An arginine stands out on one helix of the target, a protoglobin domain-containing protein from Pseudovibrio, its long charged side chain surrounded by small and nonpolar neighbours. A 79-residue minibinder lies against this site. All structures and binding effects described here are computed, and none has been measured.

Target: MSLHRPVTSVIPKYRAFLGIDDQMLETARSLWSELEPALEPLLSEFHNKTDKVQGLGERTAARRPALIRKQKAHIALLLNGKLDGAYVASTMRTALAHREEGLPLAWYINSHVVIGEMICKHVAACHEGDPVRARAAEDAICKLVSLDIAVASSAYEAVLLD

Starting binder: MSKKERRKKFLELILDELRHMPNTSDESIKKLIDMVFEDDDGDKEQSDELLELIKKYIEALKKGDDEKADKYAKKILKH

Folding the sequences together gives this model.
């Protein structure tokens, strides 16, 4: 008997609680063109940091390009603001991969937090001369990353129950 | 876990989620199909067949035809 709740069903409640309205989703969509060119170096730095913390040594070059590609695709789905079946599928794919590797939920969450902070710093820097836009960009990224963490945690729970 | 077993597990989870999100667009279903085959550029005919089955699954869900939706889900999971 499956005891998990569909990940899809929690998204409206999490959005409402976090204060993610349609204007914030439009702000997020507007940030993609400036964020996308920076994502590969940003994610490369993230993986360098993760390899050191986990004590697994340097990751092989063959796996890192695929991981970065999947991470970029997920961030694109998050920022397009549709929050639909493709977004949920991407979240489930990531949760399954973490489960198969035996990675604890806490590291899954920490990864979202670290990447989210890196993204926030980047978009803030892009709008340094426009404090109103910088604040709107930071708020949008912060709240969407918080949503993504909540949805990712729900997906991890769903994978464990199934 | 083998690629086939991983694909089936992924599809099982996704079909359950799609029951609660039948408004997912054709464009988004295509992106979802890309995830099913991951890094495998594979069999385009098999990918097109799966795309059509998922569209039919969603159409059945929109109409409230649970028997038809279950029939398509079984076909999808055999893919």
């Amino acid at each position: 008997m499956s005891l998990h709740r569909p990940v899809t069903s929690v998204i409206p409640k999490y959005r409402a609680f976090l204060g993610i309205d349609d204007q914030m989703l439009e702000t997020a969509r507007s940030l993609w063109s400036e964020l996308e060119p920076a994502l590969e170096p940003l994610l490369s730095e993230f993986h360098n940091k993760t390899d050191k913390v986990q004590g697994l040594g340097e990751r092989t070059a063959a796996r890192r390009p695929a991981l970065i590609r999947k991470q970029k695709a997920h961030i694109a789905l998050l920022l397009n603001g549709k929050l639909d079946g493709a977004y949920v599928a991407s979240t489930m794919r990531t949760a399954l991969a973490h489960r198969e590797e035996g990675l604890p939920l806490a590291w899954y969450i920490n990864s979202h937090v670290v990447i989210g902070e890196m993204i926030c710093k980047h978009v803030a820097a892009c709008h340094e001369g426009d404090p109103v836009r910088a604040r709107a960009a930071e708020d949008a990224i912060c709240k969407l990353v918080s949503l993504d963490i909540a949805v990712a945690s729900s997906a991890y729970e769903a994978v464990l129950l199934d | 876990m083998s690629k086939k077993e991983r694909r089936k597990k992924f599809l099982e989870l996704i079909l359950d989620e799609l029951r609660h999100m039948p408004n997912t667009s054709d464009e988004s279903i295509k992106k979802l199909i890309d995830m099913v085959f991951e890094d495998d550029d594979g069999d385009k005919e098999q990918s097109d067949e799966l795309l059509e089955l998922i569209k039919k699954y969603i159409e059945a869900l929109k109409k409230g035809d649970d028997e038809k939706a279950d029939k398509y889900a079984k076909k999808i999971l055999k893919h």

That arginine is the target's R93. The binder meets the site with its first two helices and adjoining loops. Every substitution is in the binder, and each trial is compared with the reference, the best design so far.

## Trial 1

What does I14L+L15A+S28E do to the starting design?

Result: A large predicted loss. In the reference, helix 1's I14 rests against the target's A89 and M92, helix 2's S28 hydrogen-bonds to the target's D84, and L15 has no lasting contact. Glutamate beside D84 could be repelled, but the variant has no reliable pose in which to check this.

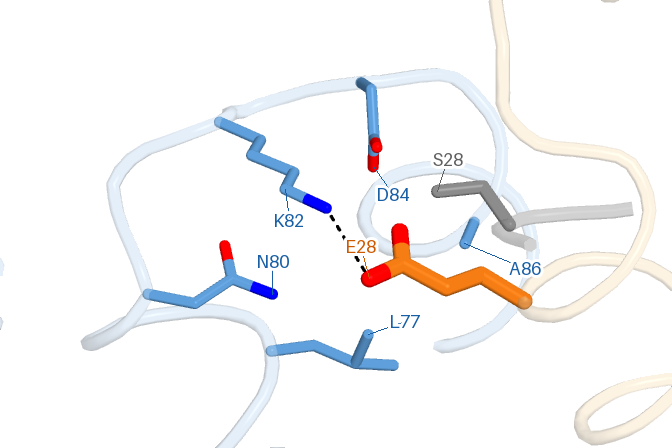
S28E near the target's K82 and D84, with the old side chain gray, the new one orange and target residues blue. Only one of the repeated predictions is pictured each time, with dashes for its possible hydrogen bonds; some don't hold up in repeat predictions, and the text doesn't count them.

## Trial 2

How does R6T+D16Y+L32I+M35I fare?

Result: Predicted affinity increases, and this becomes the reference. On helix 1, T6 gives up arginine's salt bridge to the target's E100. Y16 lies against the target's H4 and P6 and hydrogen-bonds to the H4 backbone, where aspartate hardly reached.

On helix 2, I32 extends its contact from the target's A89 to G85 and A86, while I35 keeps A89, S90 and R93 but leaves A86. Such small residues expose a shallow surface that may suit isoleucine. The binder's D39 also gains a salt bridge to R93. No substitution can be credited alone.

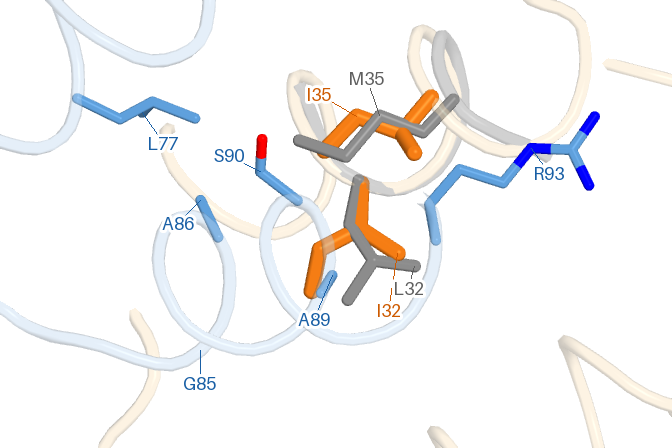
M35I and L32I beside the target's G85, A86, A89, S90 and R93.

## Trial 3

What follows from M1L+T6L+I32K?

Result: The combination is predicted to impair binding severely, and no dependable pose emerges. The binder's M1 and T6 only graze the target in the reference, whereas I32 covers the target's G85, A86 and A89. Lysine there plausibly puts a charge where nothing can balance it.

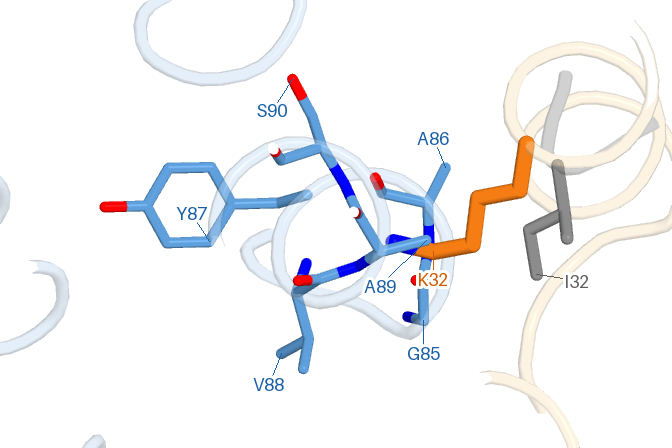
I32K, laid onto the earlier design's pose, near the target's G85, A86 and A89.

## Trial 4

What is the effect of K9Y+T24K+E27N?

Result: Predicted affinity decreases sharply. Helix 1's K9 had touched the target's L96 and D162, loop residue T24 had brushed the target's G85, and helix 2's E27 had paired with the target's K82. Asparagine cannot keep that salt bridge, though without a trustworthy pose the cause remains open.

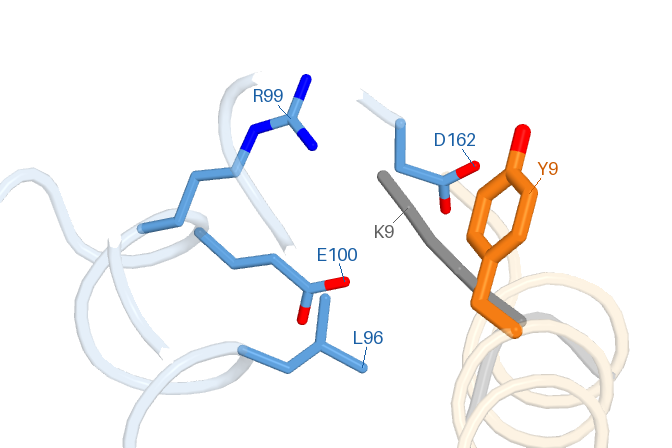
K9Y, laid onto the earlier design's pose, near the target's L96, R99 and D162.

## Trial 5

Where does K31E+I35V+D39T lead?

Result: To a large predicted loss. On helix 2, E31 pairs with the target's K82 but also approaches the like charge of D84. V35 retains isoleucine's partners. In the following loop, T39 forfeits aspartate's salt bridges to the target's K70 and R93, and the binder's E38 loses its bridge to R93. Weaker charge pairing is a likely contributor.

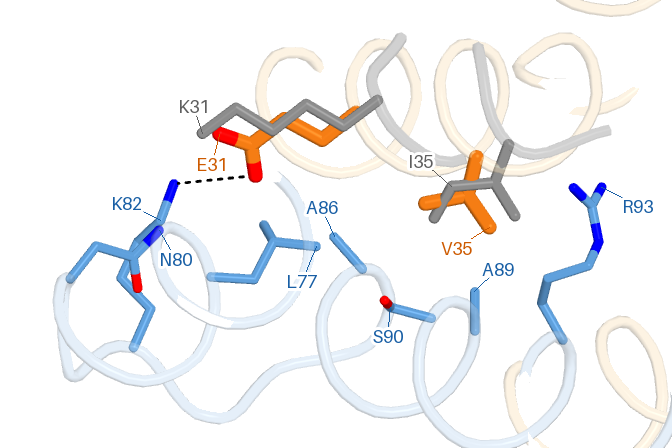
I35V and K31E near the target's K82, A86, A89 and R93.

## Trial 6

How does the design respond to T6E+I14A+I32T?

Result: The set is predicted to be strongly deleterious. E6 brings a negative charge near the target's E100. A14 no longer reaches the target's A89 and M92, and T32 hydrogen-bonds to the target's A86 backbone but covers less surface. The binder's D39 also loses its bridge to R93. Repulsion and thinner nonpolar packing probably outweigh the new hydrogen bonds.

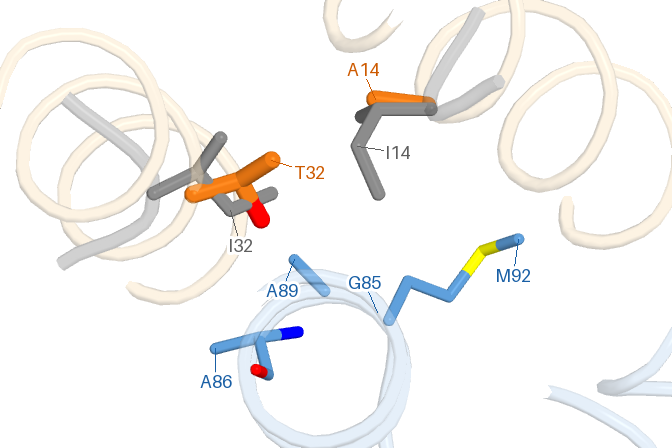
I32T and I14A beside the target's G85, A86, A89 and M92.

## Trial 7

What happens with K9Y+Y16I+M21K?

Result: Predicted affinity falls steeply. Y9 keeps lysine's partners and hydrogen-bonds to the target's D162. I16 loses tyrosine's hold on the target's H4 and scarcely meets P6. In the loop, K21 trades methionine's contact with the target's T8 for a hydrogen bond to the L83 backbone. The binder's I14 and I32 each shed a contact too, so the damage may be spread out.

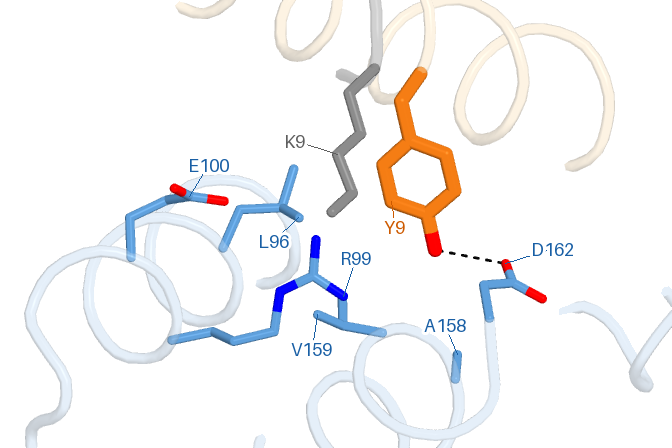
K9Y near the target's L96, R99 and D162.

## Trial 8

What comes of K9R+E27R+S28P?

Result: These substitutions are predicted to be highly damaging. R9 forms a salt bridge with the target's D162 but leaves L96 and remains near positively charged R99. R27 loses glutamate's pairing with the target's K82. P28 touches the target's D84 but cannot donate serine's hydrogen bond. Losing both polar links at the start of helix 2 may be the cost.

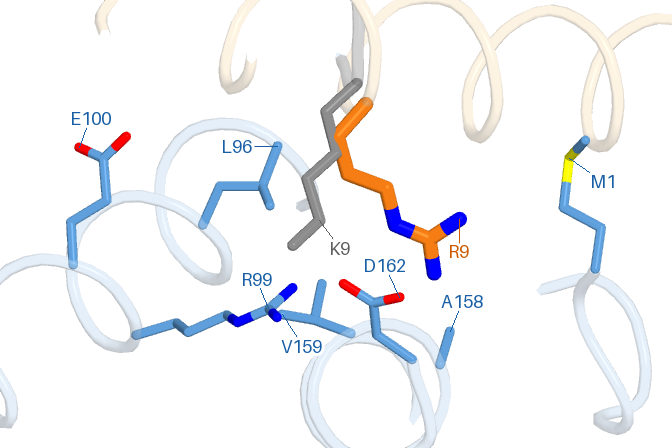
K9R among the target's L96, R99 and D162.

## Trial 9

How does L13W+I14N+K31L compare?

Result: It is predicted to be neutral, and the reference stays. Leucine at helix 1's position 13 met only the target's M92, while tryptophan also reaches H4, L96, A158 and V159. N14 keeps the target's A89 but loses M92, and L31 meets A86 as lysine did. The larger ring may offset the loss at position 14.

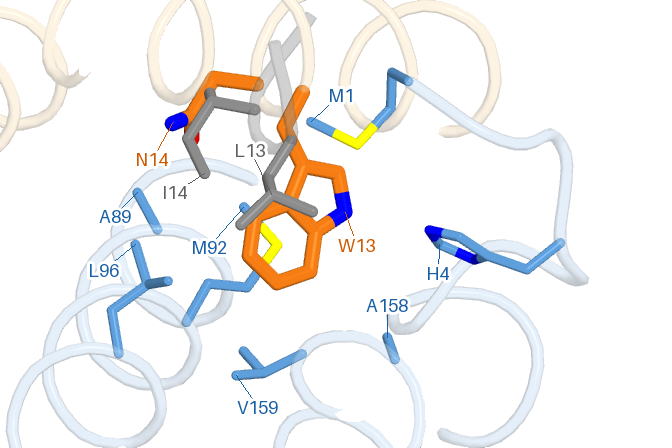
L13W and I14N near the target's H4, A89, M92, L96 and V159.

## Trial 10

What does I32L+I35E+D39V change?

Result: A large loss is predicted. L32 touches only the target's A89, and E35 abandons A89, S90 and R93. V39 makes no salt bridges, and the binder's E38 again parts from R93. As in trial 5, removing D39 accompanies a steep drop, here with nonpolar contact lost as well.

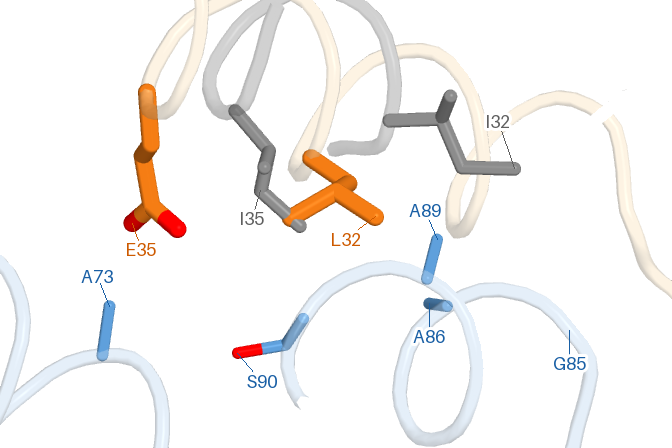
I35E and I32L, with the old binder laid onto the new pose, near the target's A73, A86, A89 and S90.

## Trial 11

What is the outcome of F10Y+L13Y+E17Y?

Result: Binding is predicted to be greatly impaired, with no reliable pose. All three sit on helix 1. In the reference, F10 and L13 share the target's M92, and E17 hydrogen-bonds to the backbone of the target's V7 and T8. Tyrosine probably cannot mimic that carboxylate. Bulk at position 13 is a weaker explanation, since tryptophan was accommodated.

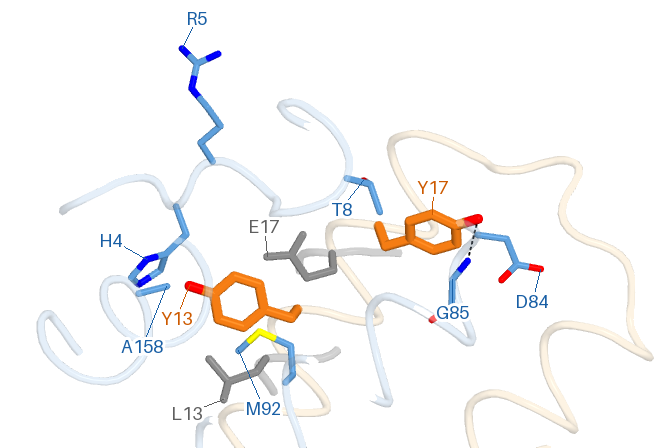
E17Y and L13Y near the target's H4, T8 and M92.

## Trial 12

How does H20Y+T24L+I58L perform?

Result: A predicted gain, making this the reference. Y20, at the end of helix 1, meets the target's P6 as histidine did. L24 settles against the target's D84 and G85, where threonine made only glancing contact. Position 58, in helix 3, stays off the interface. The binder's K31 shifts from the target's A86 to L77. Fuller packing by the loop may explain the gain.

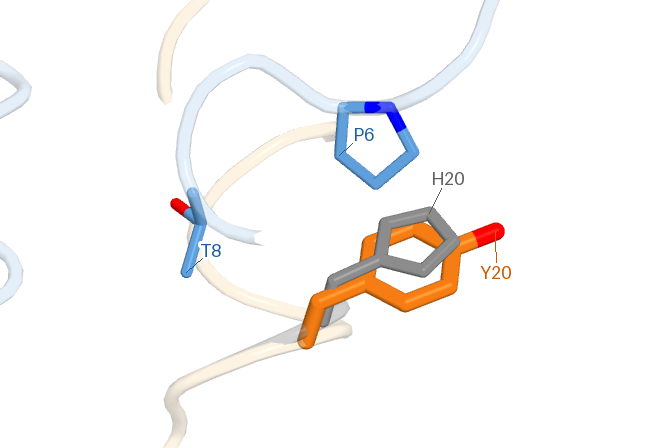
H20Y beside the target's P6 and T8.

## Trial 13

What does E12R+K31I+I54L bring?

Result: The set is predicted to be advantageous and is carried forward. Helix 1's E12 had no steady partner, whereas R12 forms a salt bridge with the target's D162. I31 keeps lysine's contact with the target's L77 and adds A86, a nonpolar pair suited to isoleucine. L54, in helix 3, makes no lasting target contact. Either the charge pairing or the packing could be responsible.

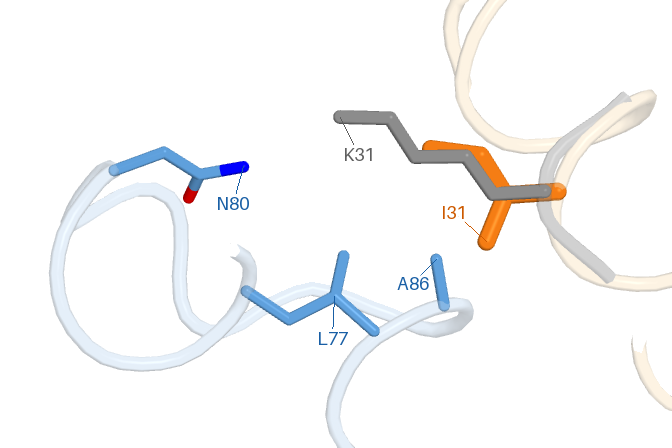
K31I beside the target's L77 and A86.

## Trial 14

What results from Y16Q+V36A+D41E+D70E?

Result: Predicted affinity is essentially unchanged, so the reference stands. Q16 loses tyrosine's contact with the target's P6 and its hydrogen bond to H4, while the other three positions remain off the interface. The binder's I14 and I32 pick up the target's V88 and A89 respectively, perhaps compensating. Y16 therefore appears dispensable here.

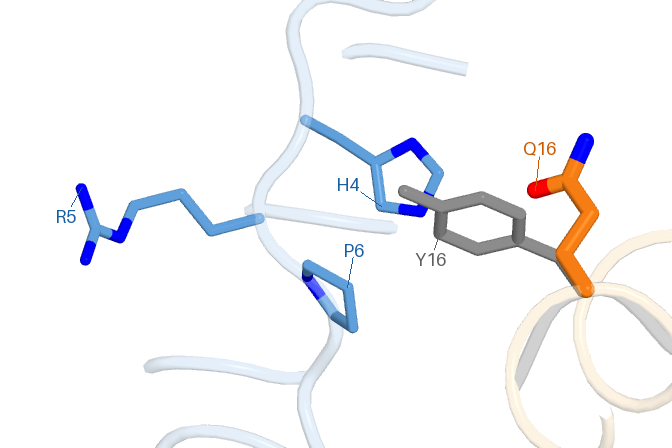
Y16Q near the target's H4 and P6.

## Trial 15

How does K3N+M21D+K75E turn out?

Result: It is predicted to be tolerated, without displacing the reference. Positions 3 and 75 have no steady target contact before or after. D21 gives up methionine's contact with the target's D84 and only skims T8, while the binder's Y20 gains the target's S9. Methionine's contacts seem to matter little here.

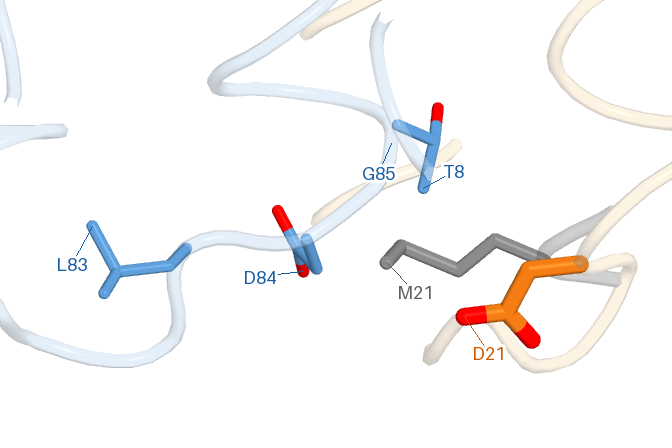
M21D near the target's T8 and D84.

## What the target wants

The best design comes from trial 13 and carries R6T+E12R+D16Y+H20Y+T24L+K31I+L32I+M35I+I54L+I58L. Its modelled interface is confident, and it shows a large predicted gain over the start.

Final binder: MSKKETRKKFLRLILYELRYMPNLSDESIKIIIDIVFEDDDGDKEQSDELLELLKKYLEALKKGDDEKADKYAKKILKH

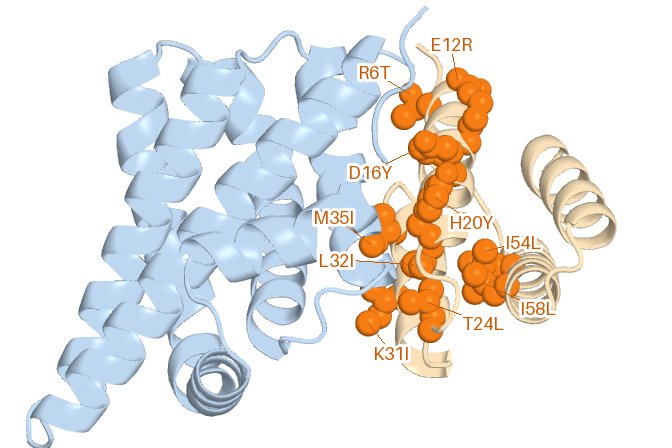
The final complex, with the target pale blue, the binder pale orange and side chains that differ from the start as orange spheres.

Because substitutions always came in groups, preferences at single positions are inferences. The predictions favor a nonpolar centre: binder F10, L13 and I14 over the target's A89 and M92, isoleucines at 31, 32 and 35 along the target's L77 and G85 to R93, and leucine at 24 against the target's D84 and G85.

Around that centre, they favor matched polar groups. Binder E17 holds the backbone of the target's V7 and T8, S28 bonds to the target's D84, R12 pairs with the target's D162, and E38 and D39 answer the target's K70 and R93. Binder positions 13, 14, 16 and 21 show some latitude, depending on the replacement and the accompanying changes.

The predictions argue against charges at binder positions 32 and 35, acids facing the target's D84 from helix 2 or facing E100, and removal of the binder's carboxylates at 17, 27 and 39. Every variant that replaces binder K9 or S28 also brings a large predicted loss, so both are safest kept.